User: The target is an Aspergillus beta/gamma crystallin 'Greek key' domain-containing protein.

Target sequence: MRLALSFAASALLVTLTAAAPQAQPAPKVTIYNKGEYKGEQVTFAAKGECKSIAPRIESISIPGKSDVWCQVFNNRECQGEGGRVIVDSVAQFSVEEVYPAVICNVFRD

Starting nanobody, numbered sequentially: QVQLQESGGGLVQPGGSLRLSCAASGSNTNFAGMGWYRQPPGKQREWVATIVGEDILRYADSVKGRFAISRDNAKNTVYLQMNDLKPEDTAVYYCNAYRGTGESWGQGTQVTVSS

Folding the sequences together gives this model.
Amino acid sequence: MRLALSFAASALLVTLTAAAPQAQPAPKVTIYNKGEYKGEQVTFAAKGECKSIAPRIESISIPGKSDVWCQVFNNRECQGEGGRVIVDSVAQFSVEEVYPAVICNVFRD
Amino acid sequence: QVQLQESGGGLVQPGGSLRLSCAASGSNTNFAGMGWYRQPPGKQREWVATIVGEDILRYADSVKGRFAISRDNAKNTVYLQMNDLKPEDTAVYYCNAYRGTGESWGQGTQVTVSS
């Protein structure tokens, strides 16, 4: 009864608005608060979530040959206009690059 | 919030070309990444192309060499030039954009490739 009526129509609408095409687990990215992939670290899936580390990101490891892209932010909440886009690992951000946070996504899926 | 509007779809013969546009309007339209997806009849939505920043481009294998994505930041618009169209390119094409923790999607534009 309830299943046939509402969910058939909702399923069609949900299919059109279904979340990004993620058929498989997204690749993992690691951010570090020291250069050369050292210090404290946070590992996360590239799913468009804001991730941060104190006092700032000094290195970031992106899996080789992955379809991952990341944007860094000058605030911990990933608000406003972001900084530069990164598609490869960065062994050391410069001292002028103060980015405590990052959002990563995949090009596909 | 941001509104995305696709245009440029239509009916075209095999081997023909179309250019899709996706215009962003509303507040805060400076997106880091914009892209195109498509949903063929009776199939799941699939990725087509993405542009990140000004010049980082990626394409699905099925369209590589035939489709070209570009953007005009002054107009807050992303384009998809589709050449050498084939019947299997028939789909509803959706634009999306990524900014911060959110993403936006357009309503879609129909592309039909048929003789």

Expert: Every structure and binding effect here is a computed estimate, presumably reasonable but not measured.

User: Is predicted binding tighter, looser or the same with V52Y+R58F in the nanobody?

Expert: Looser. In CDR2, V52 rests against target W69, V85 and F107, and binder R58 also meets F107. Two aromatic rings may crowd this patch, but the design cannot be placed reliably. The starting sequence remains the parent.

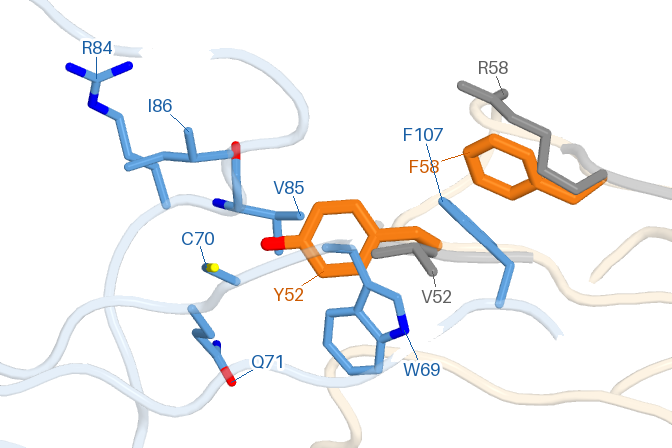
V52Y+R58F is overlaid on the parent's pose near target W69, V85 and F107, with old side chains gray, new ones orange and target residues blue. Each close-up shows one of several predicted models, with close polar atoms joined by dashes; only those that persist from model to model count as bonds in the text.

User: Tell me what G33N+G100Y does to affinity.

Expert: It lowers predicted affinity, so the parent stays. G33 in CDR1 grazes target W69, while G100 in CDR3 skims target G48, F73, C78 and I103. Either glycine might provide needed room or flexibility, though the new contacts are uncertain.

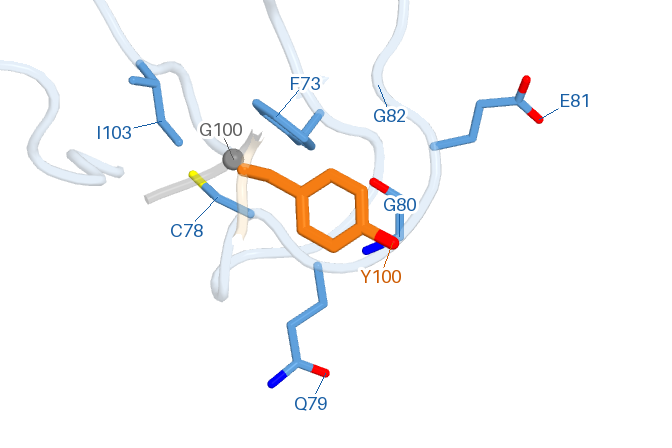
G100Y is overlaid on the parent's pose beside target F73, C78 and I103.

User: Does V52I+G100N compromise recognition of the target?

Expert: Yes, predicted recognition suffers, and the pair is dropped. Isoleucine adds bulk where valine meets target W69, V85 and F107, and asparagine adds an amide near target F73. Without a dependable structure, neither can be singled out.

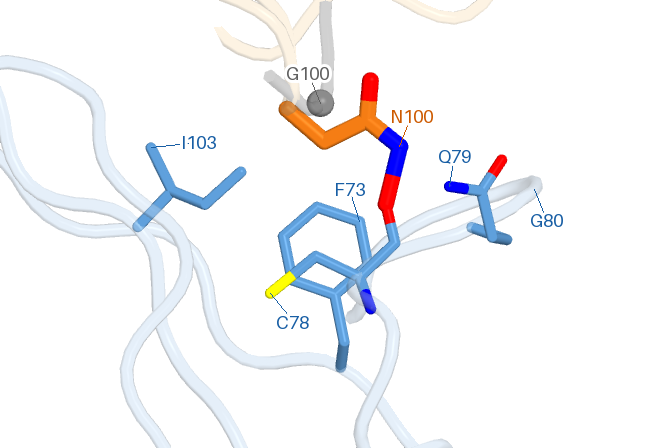
G100N is shown with target F73, C78 and G80.

User: Give a verdict on Y98I: tighter, looser or the same?

Expert: Much tighter in the prediction, making this the new parent. In CDR3, Y98 lies against target W69 and N105. Isoleucine keeps only the W69 contact, and the nanobody shifts. A compact aliphatic side chain may let it settle better against the tryptophan.

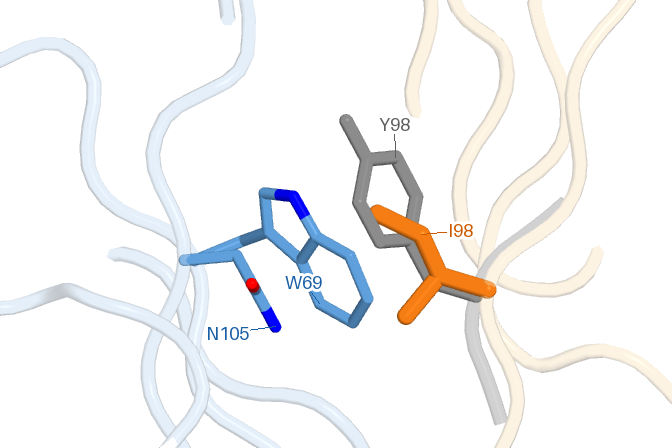
Y98I is shown with target W69 and N105.

User: What does N30S+G100D do to affinity?

Expert: It sharply lowers predicted affinity and is not kept. N30 in CDR1 hydrogen-bonds to target E81, which the shorter serine hardly reaches. Binder D100 trades glycine's faint contacts with target F73 and I103 for one with G48. The nanobody shifts, and its W47 stops leaning on target F107. A negative charge may suit this largely nonpolar spot poorly.

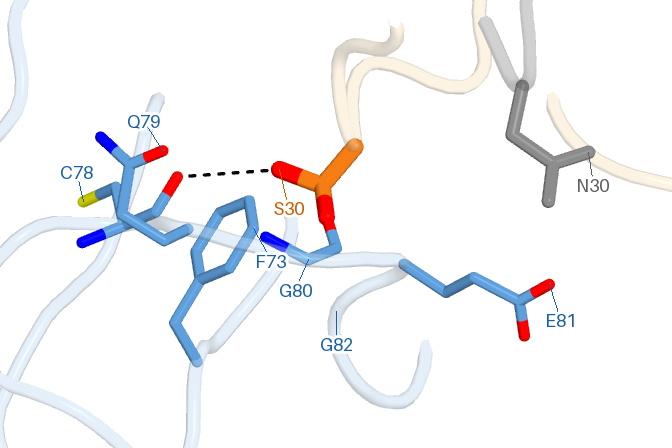
N30S is shown near target G80 and E81, with the parent overlaid on the new pose.

User: Does A32V+G33A compromise recognition?

Expert: No, predicted recognition improves, and this becomes the parent. In CDR1, V32 keeps alanine's contact with target W69 and also reaches Q71. Binder A33 sits against W69, which glycine only brushes. Together they seem to fill space around the ring, outweighing a lost hydrogen bond from binder Y37 to the target's D109 backbone.

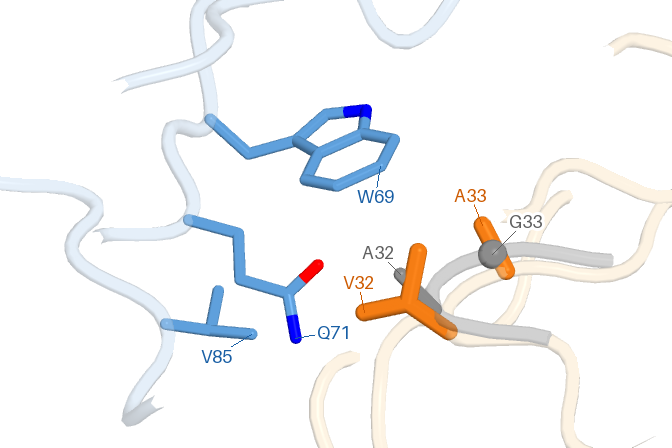
A32V+G33A is shown with target W69, Q71 and V85.

User: Is binding tighter, looser or the same with I56Y+G100R?

Expert: Much looser by prediction, so the parent stands. I56 in CDR2 covers target V85, V87 and F107, and binder G100 lightly touches target F73 and I103. Larger, more polar residues may fit these surfaces badly, but no trustworthy arrangement emerges.

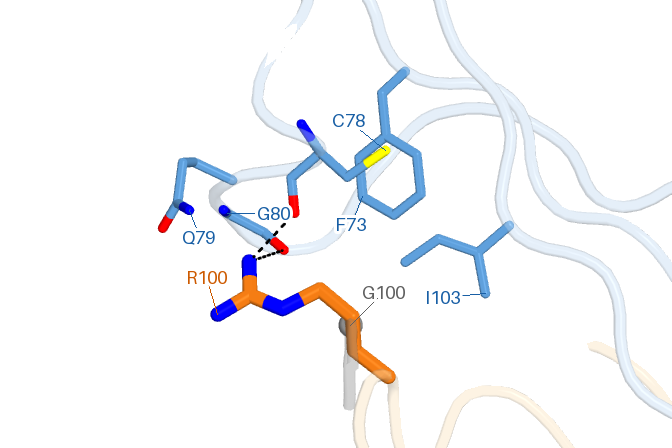
G100R is shown with target F73, C78 and I103.

User: Tell me what R58S+G100S does to affinity.

Expert: It greatly lowers predicted affinity and is discarded. The nanobody docks differently: its residue 58 leaves target F107 for E81 and G82, while its S100 meets target F107 and hydrogen-bonds to D109. Losing arginine's long side chain may unsettle the original grip around F107.

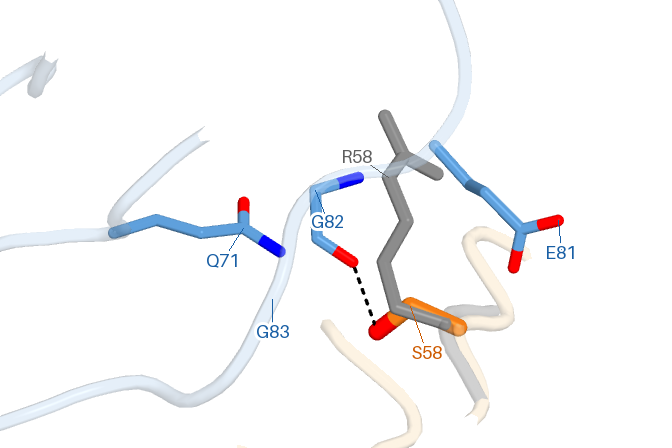
R58S is shown near target E81 and G82, with the parent overlaid on the new pose.

User: Does L57I+G100N+G102D compromise recognition?

Expert: No, modelled recognition improves, and all three enter the parent. Where glycine makes only glancing contact, N100 rests on target F73 and hydrogen-bonds to the backbone of C78 and G80. Binder positions 57 and 102 have no stable target contact before or after, and binder N30 loses its bond to target E81. N100 is the likeliest contributor, though it is not isolated. Its earlier setback may reflect V52I or the different parent.

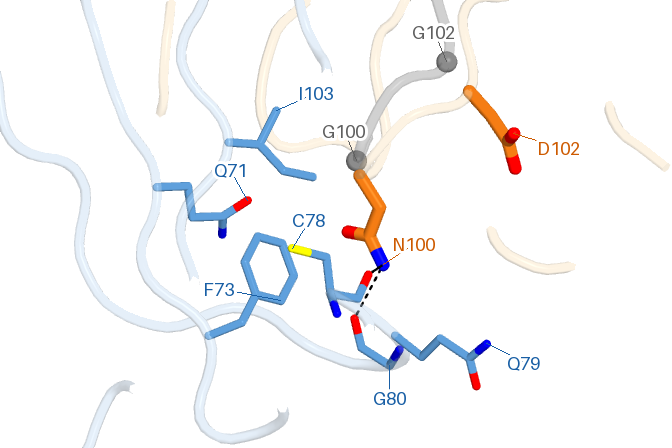
G100N+G102D is shown with target F73, C78 and G80.

User: What is the verdict on V32S+V52Y: tighter, looser or the same?

Expert: Much looser, as modelled, so both valines stay. Binder S32 hydrogen-bonds to target Q71, and binder Y52 bonds to the target's R108 backbone but gives up V85. Binder N30 regains target E81. However, framework W47 loses its packing and backbone bond with target F107, and replaces binder Y37 against target D109. The new polar contacts apparently cannot repay that disruption.

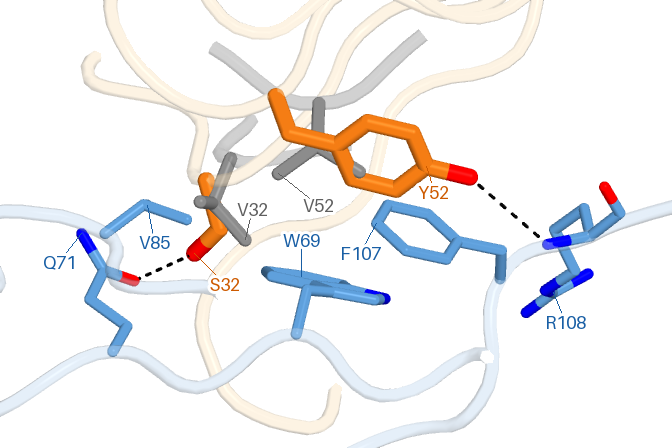
V32S+V52Y is shown with target W69, Q71, F107 and R108.

User: What does T50V+I56R do to affinity?

Expert: It lowers expected affinity steeply, leaving the parent unchanged. T50 in CDR2 touches target F107 and hydrogen-bonds to its backbone, and valine lacks the hydroxyl for such a bond. Arginine brings charge to the hydrophobic target patch of V85, V87 and F107. Either could hurt, but the binding geometry is unresolved.

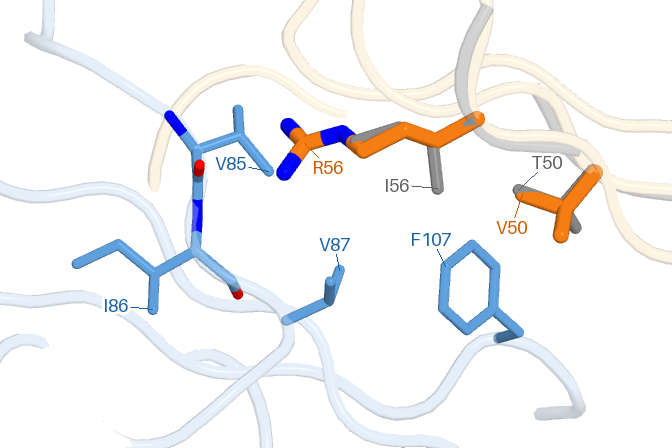
T50V+I56R is overlaid on the parent's pose near target V85, V87 and F107.

User: Does T101F compromise recognition?

Expert: Yes, predicted recognition weakens, so threonine stays. T101 in CDR3 contacts target I103, and phenylalanine keeps that contact while adding target C78. The contacts do not explain the decline.

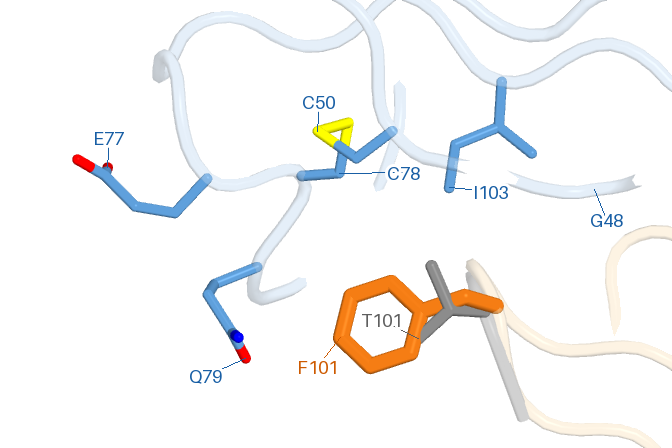
T101F is shown with target C78 and I103.

User: Give a verdict on I98Y+R99A+N100Q: tighter, looser or the same?

Expert: Predicted binding is far looser, and the parent holds. Binder Y98 again touches target W69 and N105, while binder A99 loses arginine's faint contact with target G80 and E81. Binder Q100 keeps target F73 and the G80 backbone bond but loses the bond to C78. Undoing Y98I, which helps on its own, probably accounts for some of the drop.

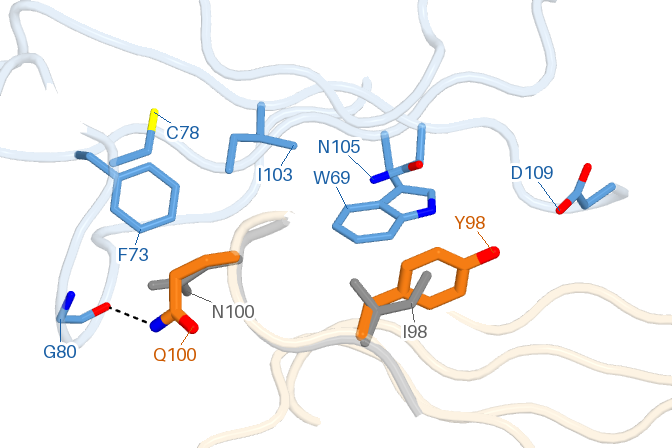
I98Y+N100Q is shown with target W69, F73, C78, G80 and N105.

User: Tell me what V52A+R58Q+T101N does to affinity.

Expert: It lowers computed affinity greatly and is set aside. Alanine offers less surface than valine to target W69, V85 and F107. The parent's R58 now forms a salt bridge with target D67, which neutral glutamine cannot do, and asparagine is a more polar partner for target I103. These are inferences, since the design's placement is uncertain.

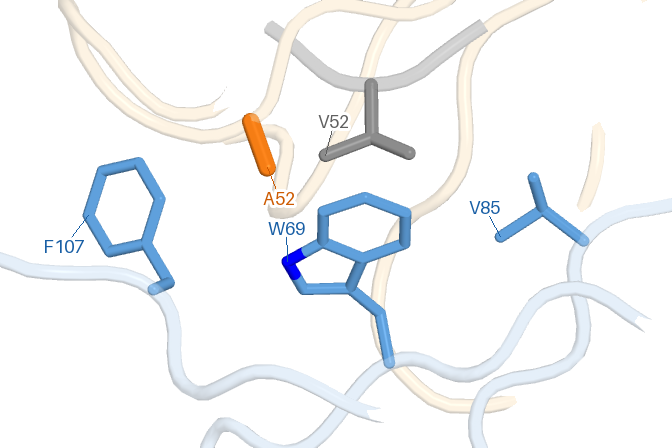
V52A is shown with target W69, V85 and F107.

User: Does V32K+R58M compromise recognition?

Expert: Yes, severely in the prediction, so neither is kept. Lysine puts a long, charged chain where valine fits against target W69 and Q71. Methionine might still cover target F107 but cannot pair with D67 as arginine does. No reliable complex shows which matters more.

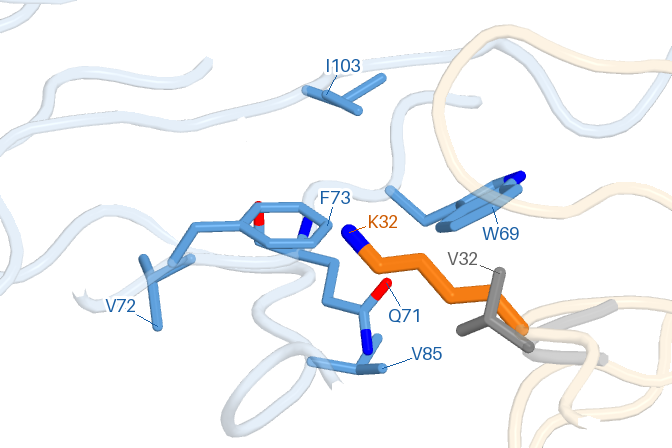
V32K is overlaid on the parent's pose near target W69, Q71 and F73.

User: Is binding tighter, looser or the same with N30R+V32R+R58K?

Expert: Far looser, as predicted, and the parent is retained. Binder R30 turns a faint contact with target E81 into a salt bridge, and binder K58 preserves the contacts with target D67 and F107. Binder R32 leaves target W69, touches F73 and hydrogen-bonds to Q71 and the G80 backbone. Yet the nanobody shifts, pulling its I56, I98 and N100 off target V87, W69 and F73, respectively. That lost packing seems to outweigh the polar gains.

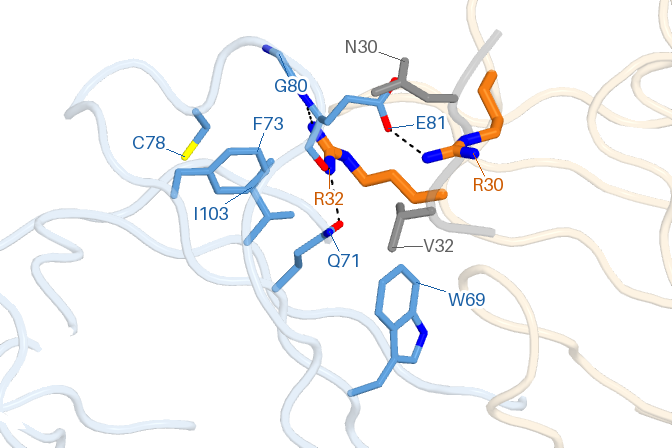
N30R+V32R is shown near target W69, Q71 and E81, with the parent overlaid on the new pose.

User: Does R58Y compromise recognition?

Expert: Yes, predicted recognition falls sharply, so arginine stays. R58 both pairs with target D67 and lies along F107. The design has no convincing placement, but this lone substitution suggests that a rigid, neutral ring cannot replace a flexible, positive side chain here.

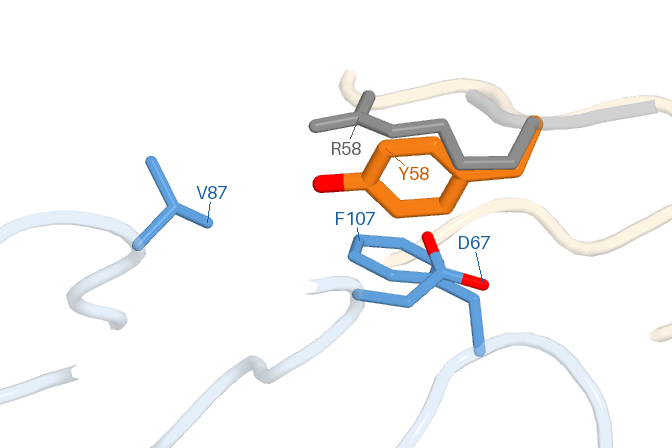
R58Y is overlaid on the parent's pose near target D67, V87 and F107.

User: Which design is best overall, and what does this target want from a binder?

Expert: The best carries A32V+G33A+L57I+Y98I+G100N+G102D. It has a confidently modelled interface and is predicted to bind far better than the start.

Its sequence is: QVQLQESGGGLVQPGGSLRLSCAASGSNTNFVAMGWYRQPPGKQREWVATIVGEDIIRYADSVKGRFAISRDNAKNTVYLQMNDLKPEDTAVYYCNAIRNTDESWGQGTQVTVSS

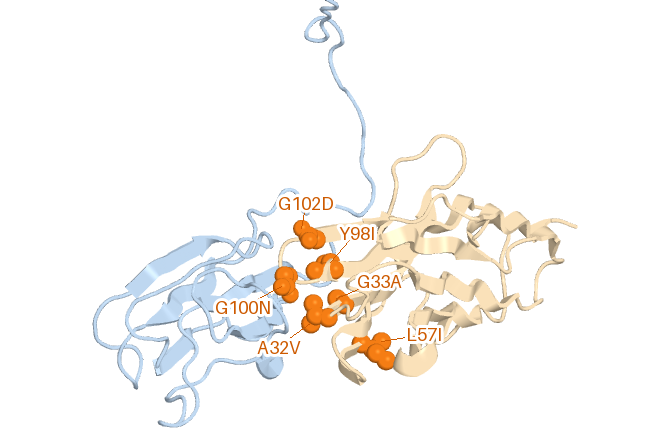
The whole final complex shows the target in pale blue, the binder in pale orange and side chains that differ from the start as orange spheres.

The predictions favor close packing around target W69 and F107. W69 suits compact nonpolar partners: binder V32, A33, V52 and I98, with Y98I the only gain traced to a single substitution. F107 is surrounded by binder W47, T50, V52, I56 and R58. Of these, W47 and T50 bond to its backbone, I56 also covers target V85 and V87, and R58 supplies a positive charge for target D67.

Elsewhere, the favored design has a short amide at binder position 100, reaching the target backbone at C78 and G80. It keeps binder T101 against target I103 and binder Y37 against target D109.

The predictions argue against tyrosine at binder positions 58 and 98 and phenylalanine at 101. Less directly, since the substitutions come in combinations, they disfavor resizing the binder's V52, placing polar or charged residues at its positions 32 and 56, and gaining hydrogen bonds or salt bridges at the expense of hydrophobic packing.